Shaping a nanobody against an HSF-type DNA-binding domain

The target was an HSF-type DNA-binding domain-containing protein from Thlaspi arvense, possibly just one domain of it. Its binding site combined helix, strand and loop residues, with aromatic side chains among polar and charged ones. All structures and binding changes here came from computational prediction, not laboratory measurement.

Target sequence: MVQSFQSGLNSFFVRLYQIVDDPSSDSIVSWSQTNDSFVLWDLGAFRTRILPKSTEFGRNISEFVSELRYQRFKQFGRFEFGRRDFVKSKLLKKKVEMFDAKRQAKKAKAKAKKARKQVENLFQNLQI

Starting nanobody, with 112 residues: EVQLVESGGGLVQAGGSLRLSCVASGITLSDYPSAWYRQPPGNERDWVATILNSQTNYADSVKGRFTVSRDNAKNTLYLQMNSLEPEDTATYYCWDQKHDIWGQGTLVTVSS

A model of the two together, with the target as the first chain:
């Protein structure tokens, strides 16, 4: 068997989980009845309402499906996809939330560093 | 001619039941999603239920009360509506994703 790279959560997996698990998108995309795969119920709405807000998915349905395949998701029907570790669970939901919180903390730290540098440059310019 | 025709709407008292039908002609309902939507008077169209093969999905407001099903031999999509409430009053539409077509709608009125 070809050795896969060590998997952890990545931004694609996390964003996909958030969208699939979100009740507000249930008319578009949701967990299957067995909670171990997800179903695209409305391709049109997915393209117009989900893709523009989710850079991890690409710009169109074709790119999204290609990315699913690259991320080792299997297709179980025309509009159903899954991966063994992509399941509805409270434990996985908590891991996704922790990953996202860590990513947001990193963004906040980088923004604060940039702001300090801008202020520092302003003071240097004023000492002329 | 490709069309979807809904039927089975009418006036029913709260707590009652109604079964809607959506007959497809010129196309075959297939392994693409089919759905029911509803438009309450003066409001936007809301999603109700979707079916894909044997899998179903429901809006929270109708879960446990409504059942979507399909009869391939009759090329017909059904919506069984039980425990109806006045808030279920709407024009009900069926939608076929493969062809992106809608029916003309059937009015359901639930009186108190």
């Amino acid at each position: 068997m070809v050795q896969s790279f060590q998997s952890g959560l990545n931004s694609f997996f996390v964003r996909l989980y958030q969208i699939v698990d979100d009740p507000s998108s249930d008319s578009i995309v949701s967990w299957s009845q067995t909670n171990d795969s997800f179903v695209l119920w409305d391709l049109g709405a997915f393209r117009t309402r989900i893709l523009p807000k989710s850079t991890e998915f690409g710009r169109n349905i074709s790119e999204f499906v290609s990315e699913l395949r690259y991320q080792r998701f299997k297709q179980f029907g025309r509009f159903e996809f899954g991966r063994r570790d992509f399941v509805k669970s409270k434990l996985l939901k908590k891991k996704v939330e922790m990953f996202d919180a860590k990513r947001q903390a990193k963004k906040a730290k980088a923004k604060a560093k940039k702001a300090r540098k801008q202020v520092e440059n302003l003071f240097q310019n004023l000492q002329i | 001619e490709v069309q979807l025709v809904e039927s089975g709407g009418g006036l029913v008292q709260a707590g009652g039941s109604l079964r809607l039908s959506c007959v497809a002609s010129g196309i075959t309902l297939s392994d693409y999603p089919s759905a029911w939507y509803r438009q309450p008077p003066g409001n936007e169209r809301d999603w109700v239920a979707t079916i894909l093969n044997s899998q179903t999905n429901y809006a929270d407001s109708v879960k446990g009360r409504f059942t979507v099903s399909r009869d391939n031999a009759k090329n017909t999509l059904y919506l069984q509506m039980n425990s109806l409430e006045p808030e279920d009053t709407a024009t009900y539409y069926c939608w076929d994703q493969k062809h992106d077509i809608w029916g003309q709608g059937t009015l359901v009125t639930v009186s108190s």

Numbering runs sequentially along each chain rather than by an antibody scheme. Target Trp41 and Phe79 formed the site's aromatic center, with Asp26, Ser27, Ser30, Gln33, Asp42, Leu43, Arg78 and Glu80 also making contact. Each step mutated the best nanobody so far, called the reference, and was compared with it.

Step 1 was Asn57Tyr in CDR2. The asparagine had hydrogen-bonded to target Ser30 and the Asp26 backbone while resting against Trp41. Predicted affinity was far lower, and no reliable pose emerged. A bulky ring probably could not reproduce the small amide's close polar contacts.

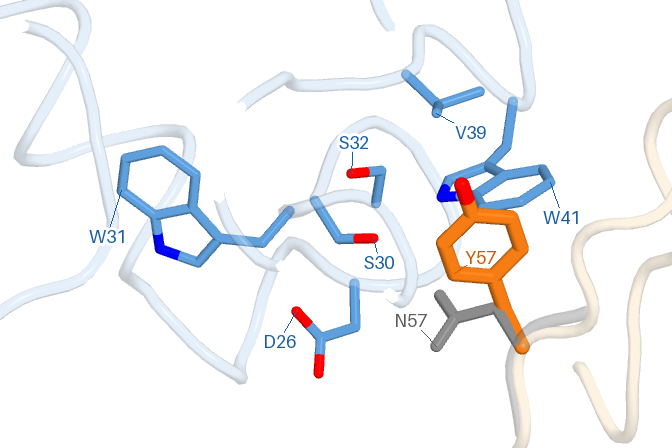
Asn57Tyr overlaid on the reference pose near target Asp26, Ser30 and Trp41, with the old side chain gray, the new one orange and target residues blue. The close-ups each come from a single predicted structure, whose polar contacts are dashed; the text counts only contacts that most of the models share.

Step 2, Gln97Tyr, replaced a CDR3 glutamine that lay against target Asp42 and Leu43 and hydrogen-bonded to the Leu43 backbone. The variant ranked far worse. It could not be placed with confidence, perhaps because a rigid ring fitted poorly where a flexible amide had been.

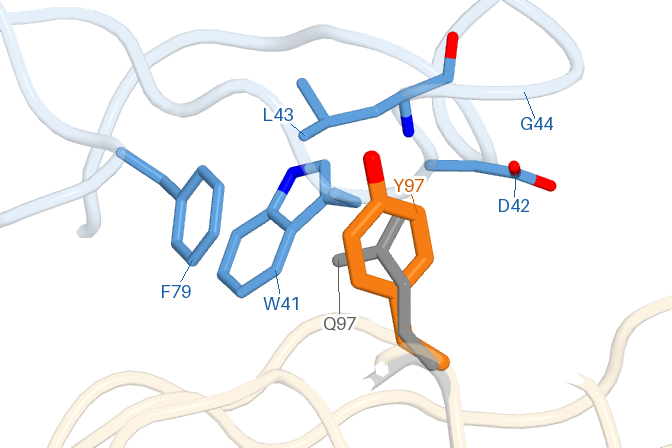
Gln97Tyr overlaid on the reference pose beside target Asp42 and Leu43.

Step 3 combined Asn53Asp + Thr56Trp + Lys98Gln + His99Tyr. Only Thr56 had touched the target steadily, through a hydrogen bond to Gln33. The set was computed to be highly favorable and became the reference. Trp56 both hydrogen-bonded to Gln33 and packed against it, while the other three still made no steady contact. Binder Gln55 traded its bond to target Glu80 for packing on Ser32, Gln33 and Val39, and binder Asn57 lost its Asp26 and Trp41 contacts. Broader packing around Gln33 may have helped, but this step could not credit any one mutation.

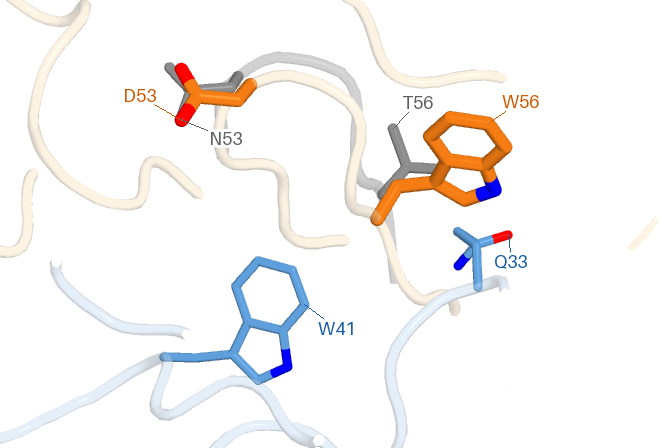
Thr56Trp and Asn53Asp with target Gln33 and Trp41.

Step 4 tried Thr50Asn in CDR2, where threonine had packed against target Trp41. This was a much poorer predicted binder, and with no trustworthy pose there were no contacts to explain why.

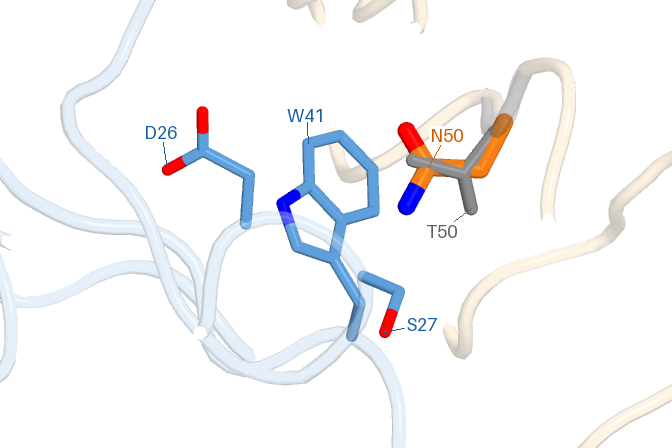
Thr50Asn overlaid on the reference pose near target Asp26, Ser27 and Trp41.

Step 5 made Tyr32Trp + Pro33Ser + Thr50Leu + Leu52Ile. Tyr32 had hydrogen-bonded to target Arg78 and leaned on Arg78 and Phe79. The other three had touched Trp41, with Pro33 and Leu52 also reaching Phe79. The combination was predicted to be very harmful, and its placement was uncertain. Reshaping so much of the surface facing the aromatic center plausibly spoiled the fit.

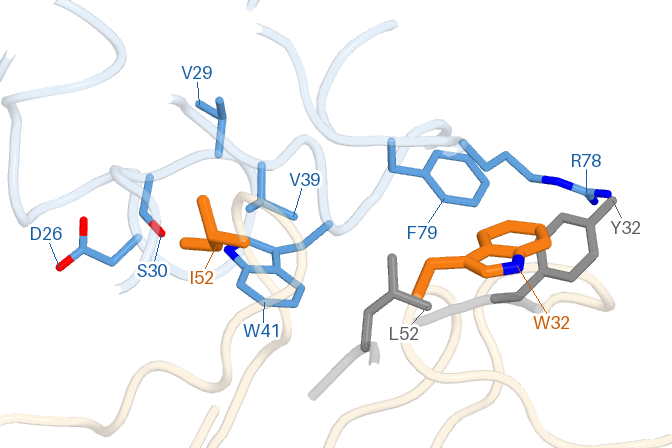
Leu52Ile and Tyr32Trp overlaid on the reference pose around target Trp41, Arg78 and Phe79.

Step 6 was Asp31Gly in CDR1. The aspartate, salt-bridged to target Arg78 in the starting design, by now only grazed Arg78 and Phe79. Predicted affinity was higher, and the mutation was kept. Glycine made equally little contact, so the interface did not explain the gain, though added loop freedom was one possibility.

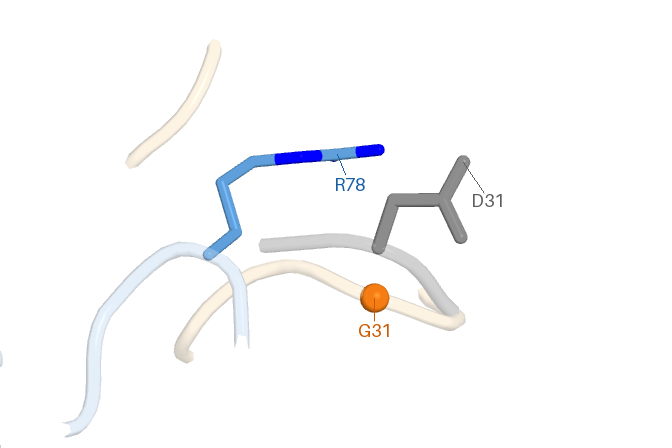
Asp31Gly beside target Arg78.

Step 7 introduced Gly31Asn + Leu52Gly + Gln55Arg + Trp56Thr. Gly31 had hardly met the target, whereas Leu52 had covered Trp41 and Phe79. Gln55 had packed on Ser32, Val39 and Trp41, and both it and Trp56 had hydrogen-bonded to Gln33. The result ranked far worse. Asn31 formed a backbone hydrogen bond with target Arg78 and Arg55 a salt bridge with Glu80, but Gly52 scarcely reached Trp41, Thr56 no longer packed on Gln33, and binder Tyr32 lost its bond to Arg78. The new polar contacts apparently could not repay these losses.

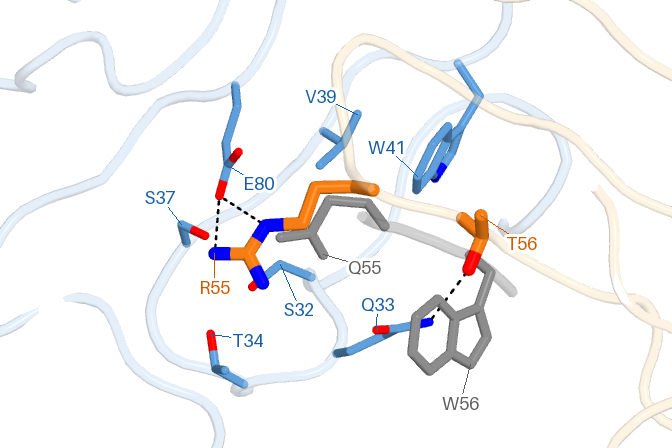
Gln55Arg and Trp56Thr among target Ser32, Gln33, Val39, Trp41 and Glu80.

Step 8 returned to Thr50Asn, again replacing a threonine that rested on target Trp41. The mutation was predicted to be helpful and joined the reference. Asn50 stayed against Trp41 and hydrogen-bonded to the backbones of Asp26 and Ser27, which likely anchored CDR2. Binder Asn57 regained its Asp26 and Trp41 contacts, although Trp56 lost a backbone bond to Gln33. Only Gly31 distinguished this variant from that of step 4, and the contacts did not explain the reversal. It could reflect dependence on sequence context or sensitivity in the prediction.

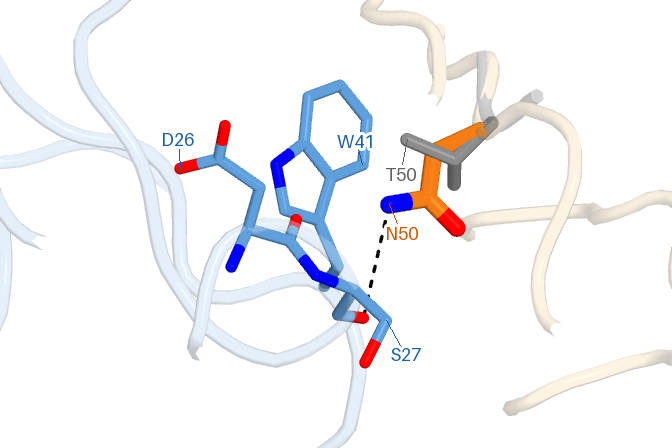
Thr50Asn with target Asp26, Ser27 and Trp41.

Step 9 applied Gly31Arg + Tyr32Leu + Pro33Gly + Asn57Thr. Gly31 had only brushed target Phe79, but Tyr32 and Pro33 had together held Arg78, Phe79 and Trp41, and Asn57 had linked Asp26, Ser30 and Trp41. The set was computed to be strongly unfavorable, with no dependable pose. Disturbing both CDR1 packing and CDR2 hydrogen bonds was a likely cause.

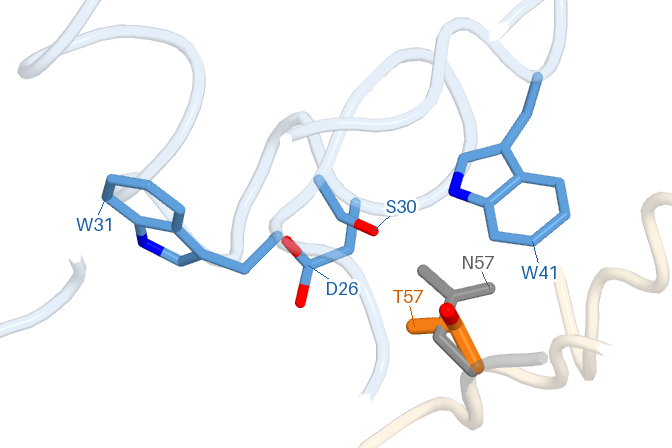
Asn57Thr overlaid on the reference pose near target Asp26, Ser30 and Trp41.

Step 10, Pro33Met, changed only the proline that sat against target Trp41 and Phe79. Predicted affinity was much lower. Methionine packed on Trp41 and Asp42 but left Phe79, while binder Asn50 lost its Asp26 bond and Gln97 gained one to the Trp41 backbone. Proline's compact ring probably suited the two aromatics better and may also have steadied the loop.

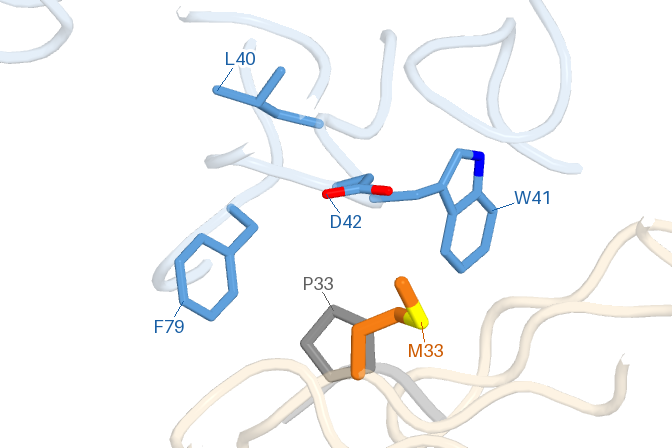
Pro33Met among target Trp41, Asp42 and Phe79.

Step 11 was Gln55Lys. The glutamine had spread across target Ser32, Gln33, Val39 and Trp41 and hydrogen-bonded to the Gln33 backbone. The mutation was predicted to be harmless but no improvement, so the reference stayed. Lysine exchanged those contacts for a salt bridge with Glu80, and binder Ser54 and Trp56 made backbone bonds to Gln33 in place of Trp56's earlier bond. The two arrangements seemed roughly equivalent.

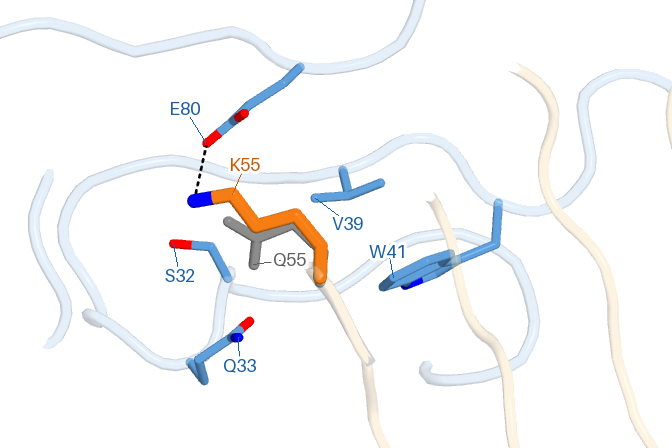
Gln55Lys with target Ser32, Gln33, Val39, Trp41 and Glu80.

Step 12, Asn50Tyr, replaced the amide that touched target Trp41 and bonded to the Asp26 and Ser27 backbones. It ranked worse. Tyrosine kept the Ser27 bond and packed on Ser27 and Trp41, but missed Asp26. Binder Asn57 also lost Asp26 and Trp41, suggesting that the larger ring displaced its neighbor.

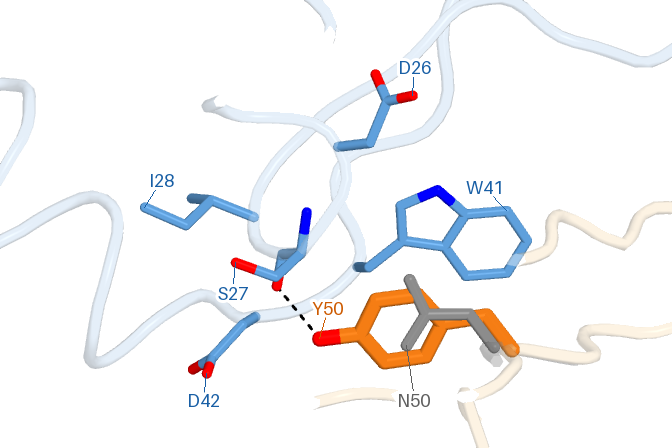
Asn50Tyr near target Asp26, Ser27 and Trp41.

Step 13 combined Tyr32Phe + Asn50Ile + Leu52Met + Gln97Asn. Tyr32 had bonded to target Arg78, Asn50 had bonded to Asp26 and Ser27, Leu52 had lain on Trp41 and Phe79, and Gln97 had touched Leu43. The variant was a poorer predicted binder. Phe32, Ile50 and Met52 preserved the packing, but the first two could not make side-chain hydrogen bonds. Asn97 left Leu43 for a bond to the Trp41 backbone, and binder Asn57 again lost Asp26 and Trp41. The missing polar contacts probably mattered, though no mutation was isolated.

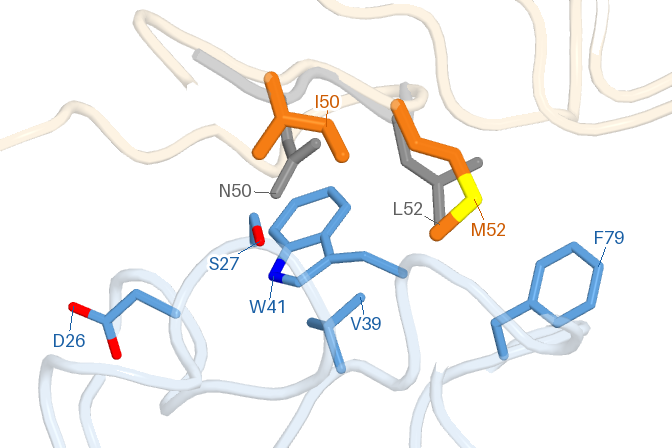
Leu52Met and Asn50Ile with target Asp26, Ser27, Trp41 and Phe79.

Step 14 made Asn50Val + Leu52Met + Trp56Leu + Asn57Tyr, all in CDR2. The two asparagines had bonded to target Asp26, Ser27 and Ser30, Leu52 had covered the aromatic center, and Trp56 had engaged Gln33. The design ranked far worse and yielded no convincing pose. Asn57Tyr, already predicted to be very harmful alone, could have contributed.

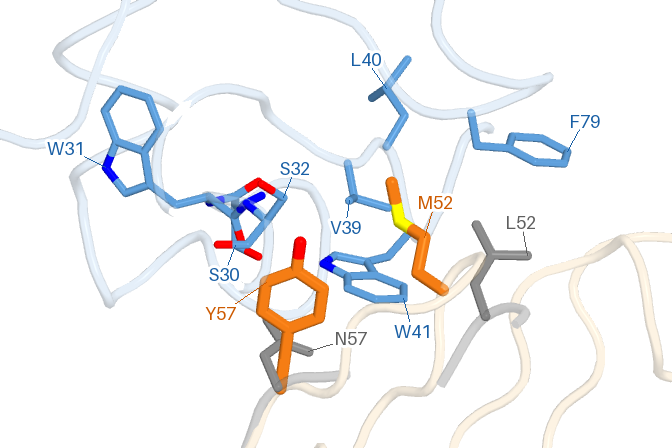
Asn57Tyr and Leu52Met overlaid on the reference pose near target Ser30, Trp41 and Phe79.

Step 15 was Trp56Thr alone, removing the ring that packed against and hydrogen-bonded to target Gln33. It was computed to be unfavorable. Threonine still bonded to Gln33 but did not pack there. Binder Gln55 lost its packing on Gln33 and Val39, and Asn50 its Ser27 bond. This supported a role for tryptophan's broad surface in the gain at step 3.

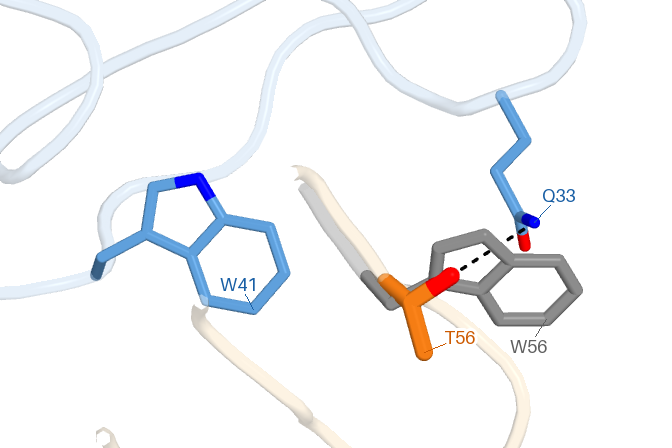
Trp56Thr with target Gln33 and Trp41.

Step 16, Asn50Gly, removed the side chain that joined target Asp26, Ser27 and Trp41. Predicted affinity was lower. Glycine made neither hydrogen bond and only skimmed Trp41, losses that a regained backbone bond from binder Trp56 to Gln33 apparently did not offset.

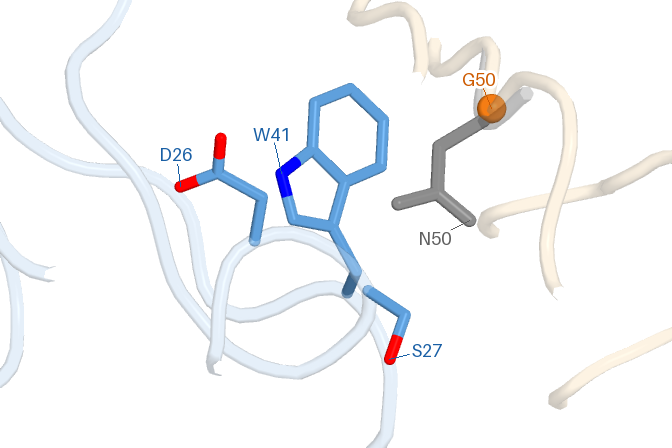
Asn50Gly beside target Asp26, Ser27 and Trp41.

The best design was therefore the reference from step 8, carrying Asp31Gly + Thr50Asn + Asn53Asp + Thr56Trp + Lys98Gln + His99Tyr. It ranked far better than the start, and its interface was predicted with confidence.

Final nanobody: EVQLVESGGGLVQAGGSLRLSCVASGITLSGYPSAWYRQPPGNERDWVANILDSQWNYADSVKGRFTVSRDNAKNTLYLQMNSLEPEDTATYYCWDQQYDIWGQGTLVTVSS

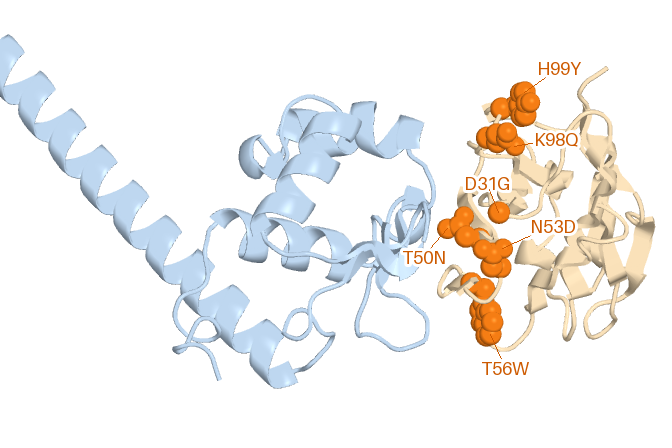
The final complex, with the target pale blue, the binder pale orange and side chains that differ from the start shown as orange spheres.

The predictions favored a binder that covered target Trp41 and Phe79 with snug nonpolar side chains, Pro33 and Leu52, and ringed them with hydrogen bonds. Small amides suited binder positions 50 and 57, facing target Asp26, Ser27 and Ser30, although the benefit of Asn50 appeared only with Gly31 present. Binder Tyr32 offered both a ring and a hydroxyl to target Arg78, Trp56 gave Gln33 a broad surface, and position 55 accepted glutamine or lysine. Binder Gln97 met target Leu43, while Trp47 and Trp95, never varied, packed on Asp26 and Ser27 and on Asp42, respectively. The predictions argued against tyrosine at binder positions 50, 57 or 97, against lengthening Pro33 to methionine, and against shrinking Asn50 or Trp56.